User: The target is the pili assembly chaperone N-terminal domain-containing protein from Pontixanthobacter aquaemixtae.

Target sequence: MALAAAPAVAVGLSPLEKGGLTDSASKAFYLTVINPYNDVREFKLYVERSDGSQVEIRPQRLRIAGQKQRRVLVILNDLAPGEAKTVRVCASLAKQQGIINARVCSDLSARRVDRRAVEPGDGN

Starting nanobody, numbered sequentially: QVQLQESGGGLVQPGGSLRLSCAASGSISSINFMGWYRQPPGKQREWVATIFSDGGTDYADSVKGRFAISRDNAKNTVYLQMNDLKPEDTAVYYCNALKGNRESWGQGTQVTVSS

All structures and effects here are computed, and none is confirmed by experiment.

Verdict on Phe33→Trp with Asn101→Phe? Phe33 in CDR1 touches the target's Gly19, Leu21 and Ser109 to Arg111, while Asn101 in CDR3 hydrogen-bonds to its Thr86 backbone.

Advisor: Predicted to be beneficial, so the pair becomes the reference. Trp33 trades the target's Leu21 for Ala84. Phe101 gives up the hydrogen bond but spreads over the target's Arg49, Ser50, Thr86, Val87 and Arg88. That broad cover may help, though neither edit can be credited alone.

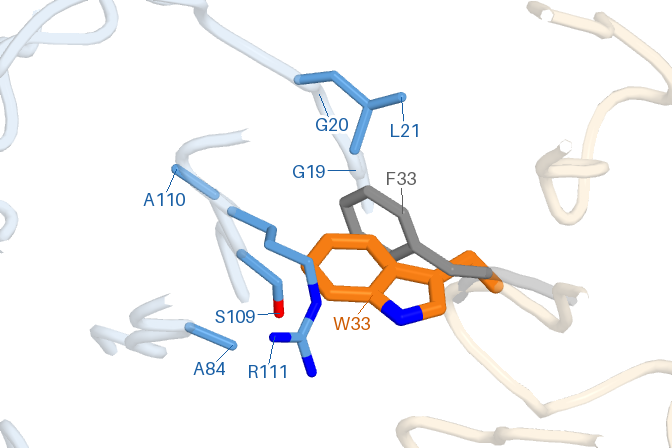
Phe33→Trp near the target's Gly19, Leu21, Ala84 and Ser109, with the old side chain gray, the new one orange and target residues blue. In every panel, a dashed line is a polar contact in that particular model; a bond that most other predictions lack is treated as absent in the text.

User: Are Thr50→Val and Phe52→Lys in CDR2 bad news for binding? Both residues touch the target's Leu21, and Phe52 also covers its Gly19 and Gly20.

Advisor: Yes, predicted binding suffers badly. Val50 keeps its contact, but Lys52 only grazes the target's Gly19, and the binder's Asn32 lets go of target Ser109. A flexible, charged chain probably covers this patch poorly, though valine may share the blame.

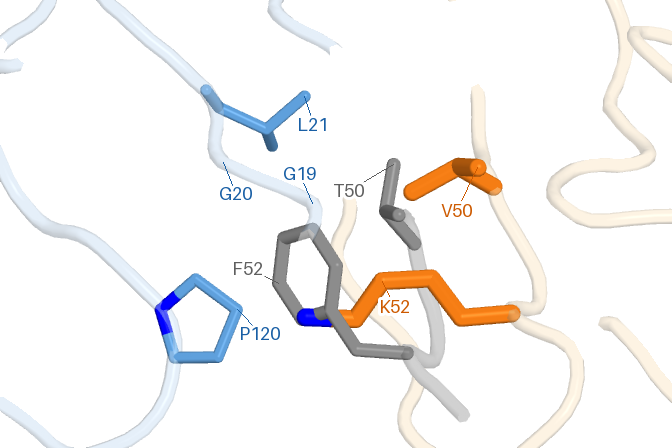
Phe52→Lys and Thr50→Val beside the target's Gly19, Gly20 and Leu21.

User: Would Phe101→Gln make binding worse or better? The ring lies across the target's Arg49, Ser50 and Thr86 to Arg88.

Advisor: Much worse, as modelled. Gln101 holds on to the target's Thr86 alone. A ring can lie flat against strands and arginine side chains, and a slim polar amide apparently cannot replace that surface.

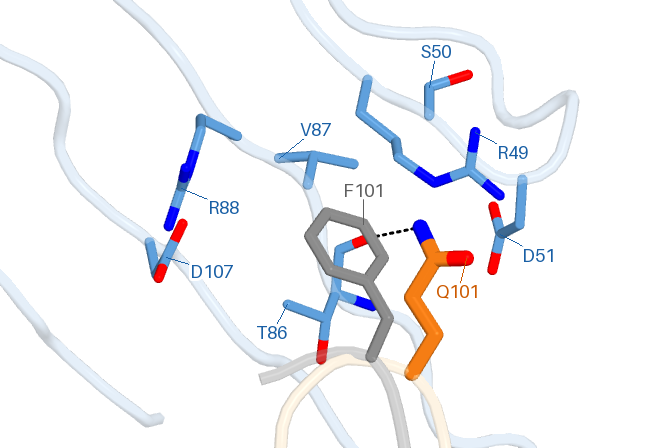
Phe101→Gln among the target's Arg49, Ser50, Thr86, Val87 and Arg88.

User: Comment on whether Ile31→Leu favours or disfavours binding. Ile31 just brushes the target's Glu17.

Advisor: It is predicted to do neither, and the reference stands. Leu31 makes the same faint contact, while the binder's Asn32 stops resting against target Glu17. At the rim, branching seems to matter little.

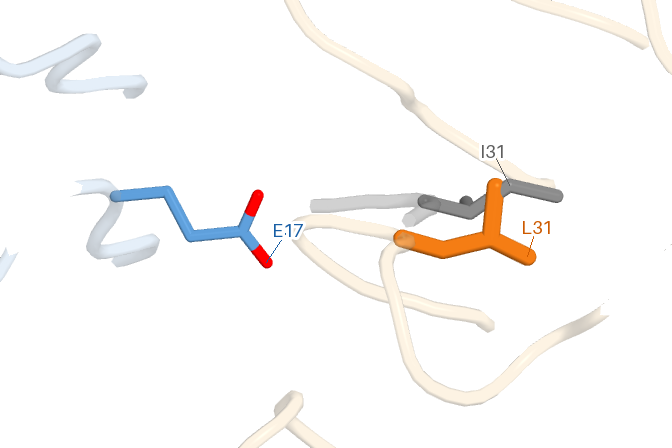
Ile31→Leu next to the target's Glu17.

User: How does Ser30→Asn fare against the reference? Ser30 has no lasting contact with the target.

Advisor: About equally in the prediction, so it is not kept. Asn30 also stays clear of the target, which probably explains the indifference.

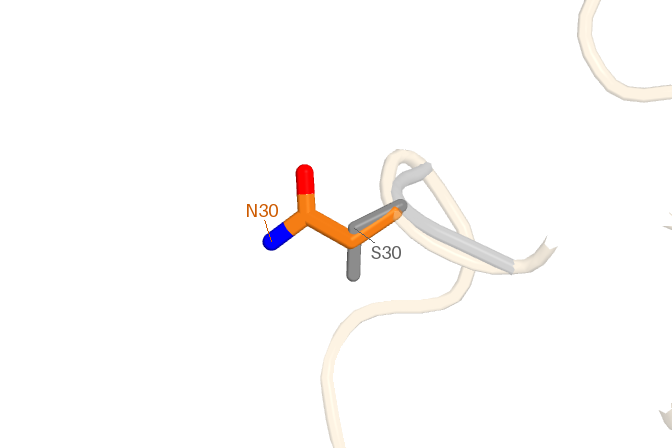
Ser30→Asn, with no target residue close enough to draw.

User: Verdict on Thr50→Asn? Thr50 rests against the target's Leu21.

Advisor: Computed to be beneficial, and this is the new reference. Asn50 still touches the target's Leu21. The binder's Asn32 gains hydrogen bonds to the backbone of target Lys18 and Asp107, while both it and the binder's Ser53 lose contacts with target Glu17. The benefit may be indirect, through how CDR1 settles.

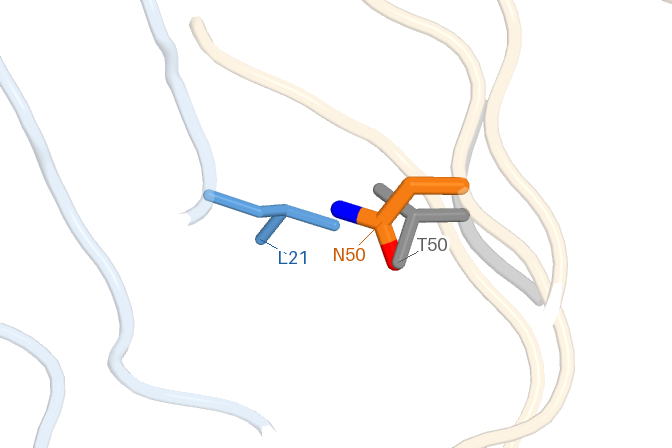
Thr50→Asn against the target's Leu21.

User: Do Phe52→Leu and Ser53→Gly hurt binding? Phe52 spans the target's Gly19 to Leu21, and Ser53 skims its Glu17.

Advisor: Yes, predicted binding suffers. Leu52 reaches only the target's Gly19, and Gly53 makes no stable contact. As with lysine, losing the ring shrinks the covered area, though glycine could also loosen the loop.

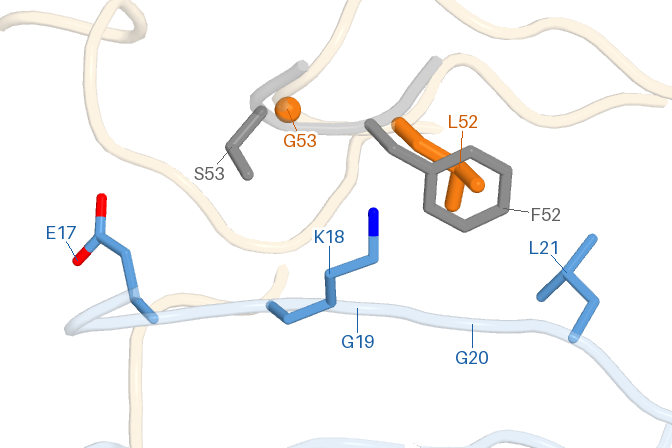
Phe52→Leu and Ser53→Gly along the target's Glu17 to Leu21.

User: Would Asp58→Glu make binding worse or better? Asp58 forms a salt bridge with the target's Arg115.

Advisor: Neither, as modelled, so Asp58 stays. Glu58 keeps the bridge and reaches the target's Leu21, while the binder's Tyr59 loses its backbone hydrogen bond to target Arg115. Either acid seems to supply the charge.

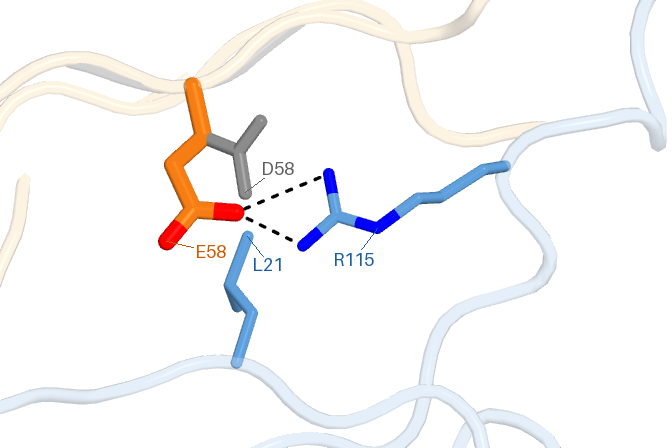
Asp58→Glu with the target's Leu21 and Arg115.

User: Comment on Asp58→Glu combined with Phe101→Tyr. Asp58 pairs with the target's Arg115, and Phe101 covers its patch around Arg49 and Val87.

Advisor: The pair strongly disfavours predicted binding. Glu58 keeps the bridge, but Tyr101 touches only the target's Arg49 and Thr86, and the binder's Asn32 loses its bonds to the target backbone. Since Glu58 alone is neutral, tyrosine is the likely cause, perhaps because its hydroxyl does not fit.

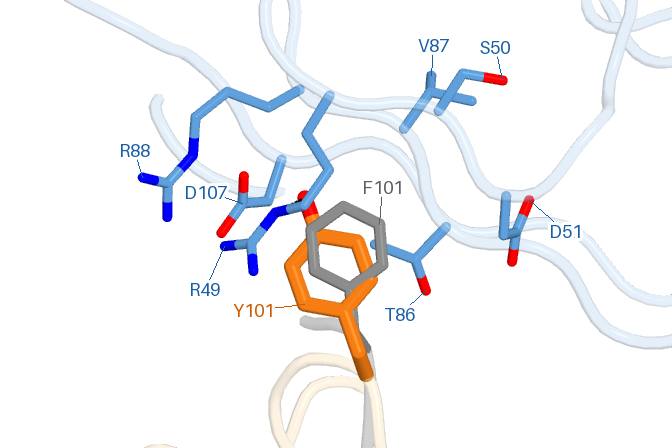
Phe101→Tyr near the target's Arg49, Thr86, Val87 and Arg88.

User: How do Trp33→Leu and Leu98→Ile fare together? Trp33 touches the target's Gly19, Ala84 and Ser109 to Arg111, and Leu98 meets its Ser109.

Advisor: Better in the prediction, and both enter the reference. Leu33 fits against the target's Gly19 to Leu21, Ser109 and Ala110, while Ile98 makes only glancing contacts. The binder's Asn32 gains a backbone-to-backbone hydrogen bond with target Gly19, although its Phe52 leaves target Gly20 and its Asp54 loses a salt bridge to target Lys18. A smaller residue 33 may let CDR1 sit closer, but the two edits are not separated.

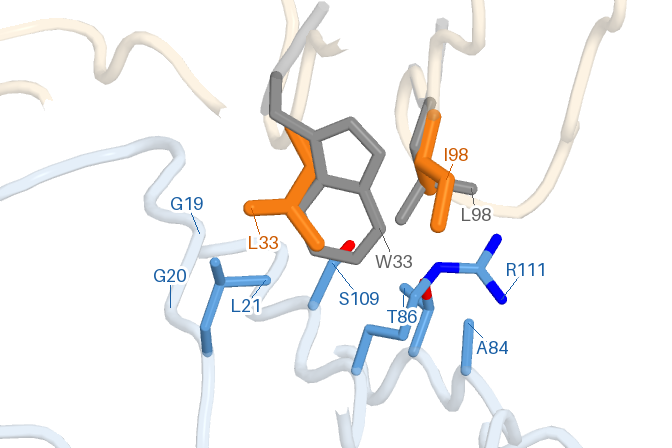
Trp33→Leu and Leu98→Ile near the target's Gly19, Leu21, Thr86 and Ser109.

User: Verdict on Asn32→Tyr with Gly100→Asn? Asn32 hydrogen-bonds to the target's Lys18, Gly19, Asp107 and Ser109, and the Gly100 backbone bonds to its Thr86.

Advisor: Predicted to be highly detrimental. No reliable binding arrangement emerges, so there are no new contacts to read. Tyrosine may be too bulky for the amide's niche, or the CDR3 turn may need glycine's flexibility.

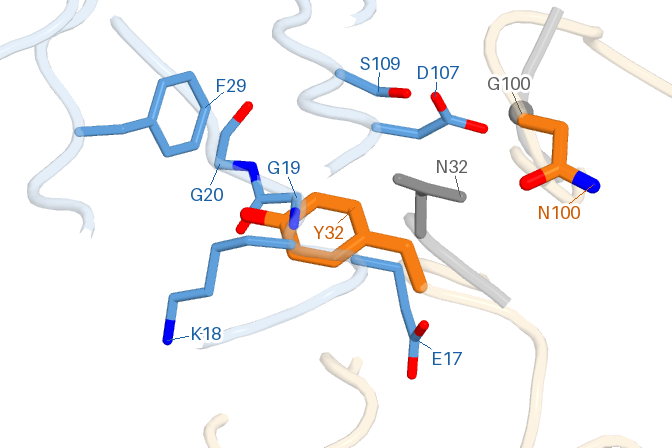
Asn32→Tyr and Gly100→Asn laid onto the earlier pose, near the target's Lys18, Gly19, Asp107 and Ser109.

User: Is Phe101→Asp bad news for binding? Phe101 lies against the target's Arg49, Ser50, Thr86, Val87 and Arg88.

Advisor: Yes, predicted binding suffers severely, and the nanobody cannot be placed with confidence. Nearby arginines might seem to invite an acid, but this patch appears to need the ring's nonpolar face more than a complementary charge.

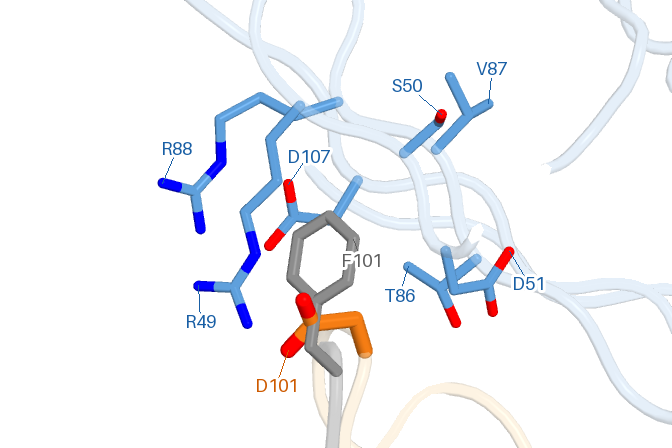
Phe101→Asp laid onto the earlier pose, among the target's Arg49, Asp51, Thr86 and Arg88.

User: Would Leu33→Ile with Asn50→Leu make binding worse or better? Leu33 touches the target's Gly19 to Leu21, Ser109 and Ala110, and Asn50 meets its Leu21.

Advisor: Worse, as modelled. Ile33 loses the target's Gly20 and Leu21, and the binder's Asn32 loses its bond to target Gly19. Leu50 adds a contact with target Arg111 and the binder's Asp54 regains its salt bridge, but these do not compensate. Isoleucine's branch near the backbone may fit less well.

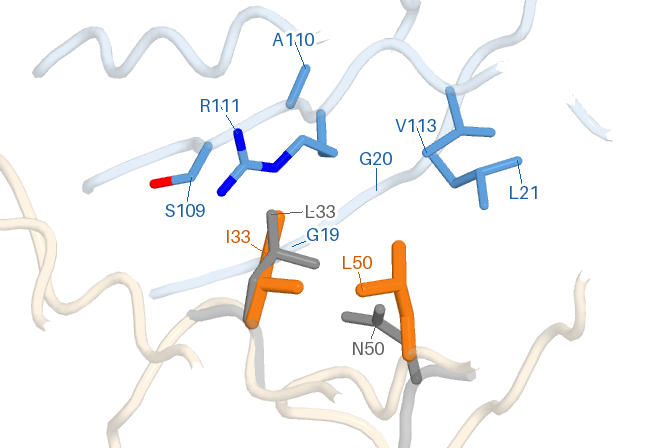
Leu33→Ile and Asn50→Leu near the target's Gly19, Leu21, Ser109 and Arg111.

User: Comment on Asn50→Tyr with Phe101→Gln. Asn50 touches the target's Leu21, and Phe101 its Arg49, Ser50 and Thr86 to Arg88.

Advisor: They strongly disfavour predicted binding, leaving no trustworthy model of the complex. Gln101 is already costly alone in an earlier candidate, so this says little about Tyr50.

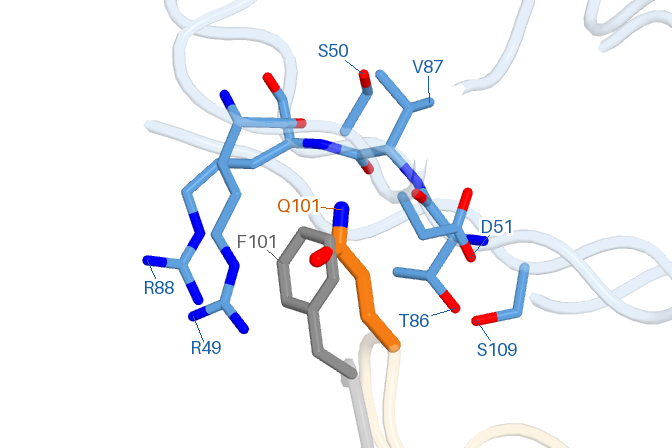
Phe101→Gln laid onto the earlier pose, by the target's Arg49, Thr86, Val87 and Arg88.

User: How does Phe101→Tyr fare by itself? Phe101 still covers the target's patch around Arg49 and Val87.

Advisor: Far worse in the prediction, with no dependable placement on the target. This isolates the added hydroxyl, which may crowd the site or be buried without a partner. Being aromatic is apparently not enough.

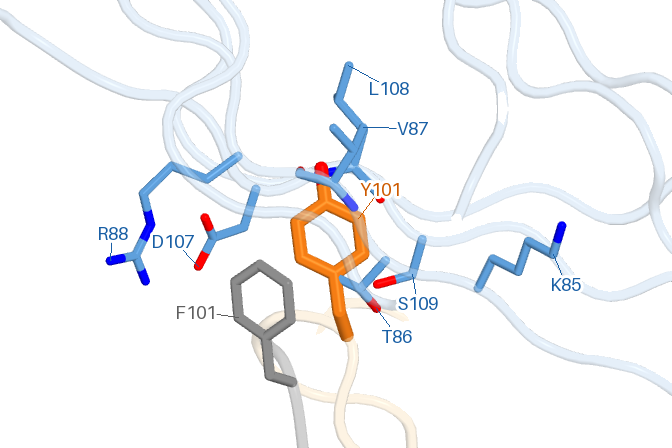
Phe101→Tyr laid onto the earlier pose, near the target's Thr86, Val87, Arg88 and Asp107.

User: Verdict on Leu33→Ile with Tyr59→Gly? Leu33 nestles by the target's Gly19 to Leu21, Ser109 and Ala110, and the Tyr59 backbone bonds to its Arg115.

Advisor: Computed to be detrimental. Gly59 keeps the backbone bond and the binder's Asp54 again pairs with target Lys18, but Ile33 once more misses the target's Gly20 and Leu21. The repeat casts suspicion on isoleucine, although glycine might also weaken the binder's fold.

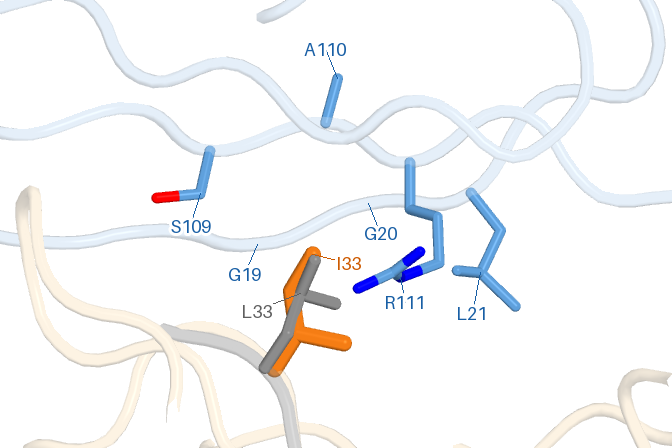
Leu33→Ile beside the target's Gly19 to Leu21 and Ser109 to Arg111.

User: Do Asn50→Asp and Asp58→Glu hurt binding? Asn50 touches the target's Leu21, and Asp58 pairs with its Arg115.

Advisor: Yes, predicted binding falls sharply, and the nanobody docks differently. Asp50 now hydrogen-bonds to the target's Ser14, and Glu58 pairs with its Arg71. Given Glu58's earlier neutrality, the likelier problem is a charge beside the target's nonpolar Leu21.

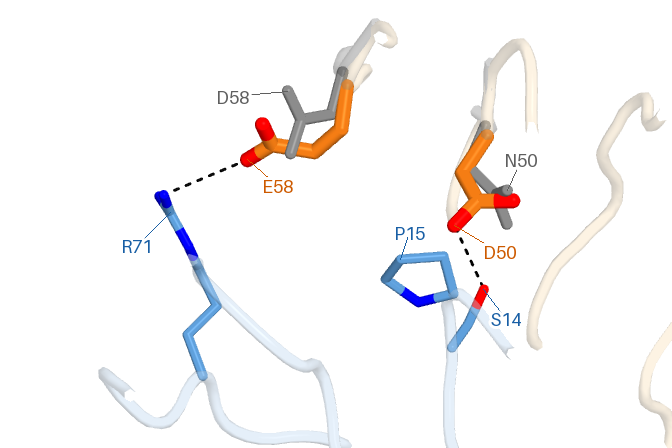
Asp58→Glu and Asn50→Asp near the target's Ser14, Pro15 and Arg71, with the old binder laid onto the new pose.

User: Would Tyr59→Gln with Asn96→Val make binding worse or better? The Tyr59 backbone bonds to the target's Arg115, and Asn96 lightly touches its Arg111.

Advisor: Much worse, as modelled, with no credible bound arrangement. These modest contacts do not explain so large a drop, and neither edit can be singled out.

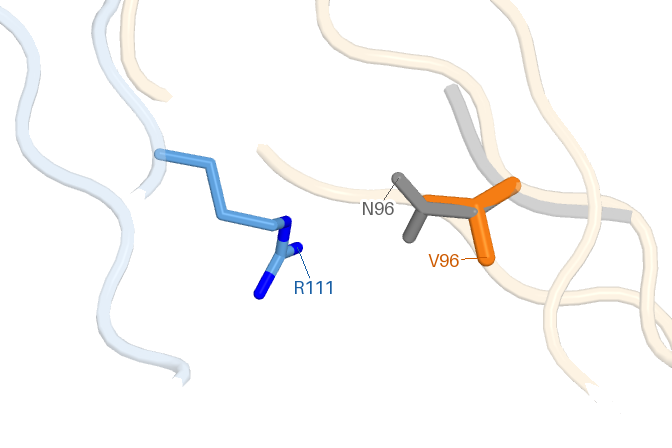
Asn96→Val laid onto the earlier pose, next to the target's Arg111.

User: Which design comes out best, and what does this target want?

Advisor: The best carries Phe33→Leu, Thr50→Asn, Leu98→Ile and Asn101→Phe. It is predicted to bind far better than the start, with a confidently modelled interface.

Its sequence: QVQLQESGGGLVQPGGSLRLSCAASGSISSINLMGWYRQPPGKQREWVANIFSDGGTDYADSVKGRFAISRDNAKNTVYLQMNDLKPEDTAVYYCNAIKGFRESWGQGTQVTVSS

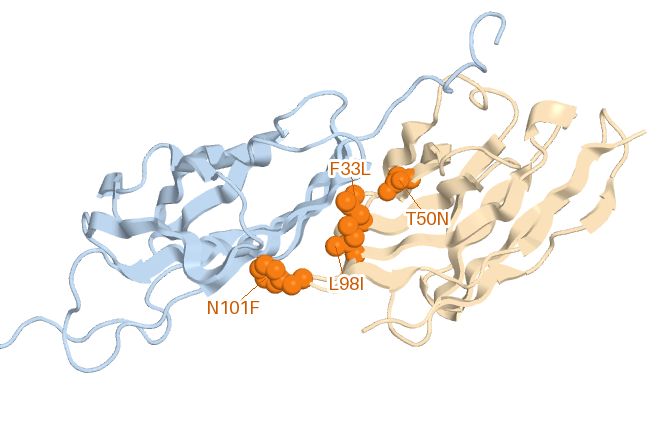
The whole final complex, with the target pale blue, the binder pale orange and side chains that differ from the start as orange spheres.

Most clearly, the predictions favour phenylalanine at binder position 101, covering the target's Arg49, Ser50 and Thr86 to Arg88. Glutamine, aspartate and even tyrosine do far worse.

Around the target's Gly19 to Leu21, they favour leucine at binder position 33, a small neutral amide at 50 and a phenylalanine ring at 52. The binder's Asn32 and Gly100 supply hydrogen bonds to the target backbone and look worth keeping. Apart from Asn50, these preferences rest on paired edits.

An acid of either length at binder position 58 suits the target's Arg115. The binder's Tyr37 and Glu103 hold target Arg111, and its Trp47 and Asp61 meet target Arg115, though no candidate tests them. Binder positions 30 and 31 tolerate the conservative edits tried.

Above all, the predictions argue against replacing Phe101 and, less firmly, against charge at binder positions 50 or 52, isoleucine at 33, added bulk at 32 and 100, and changing 59 and 96 together.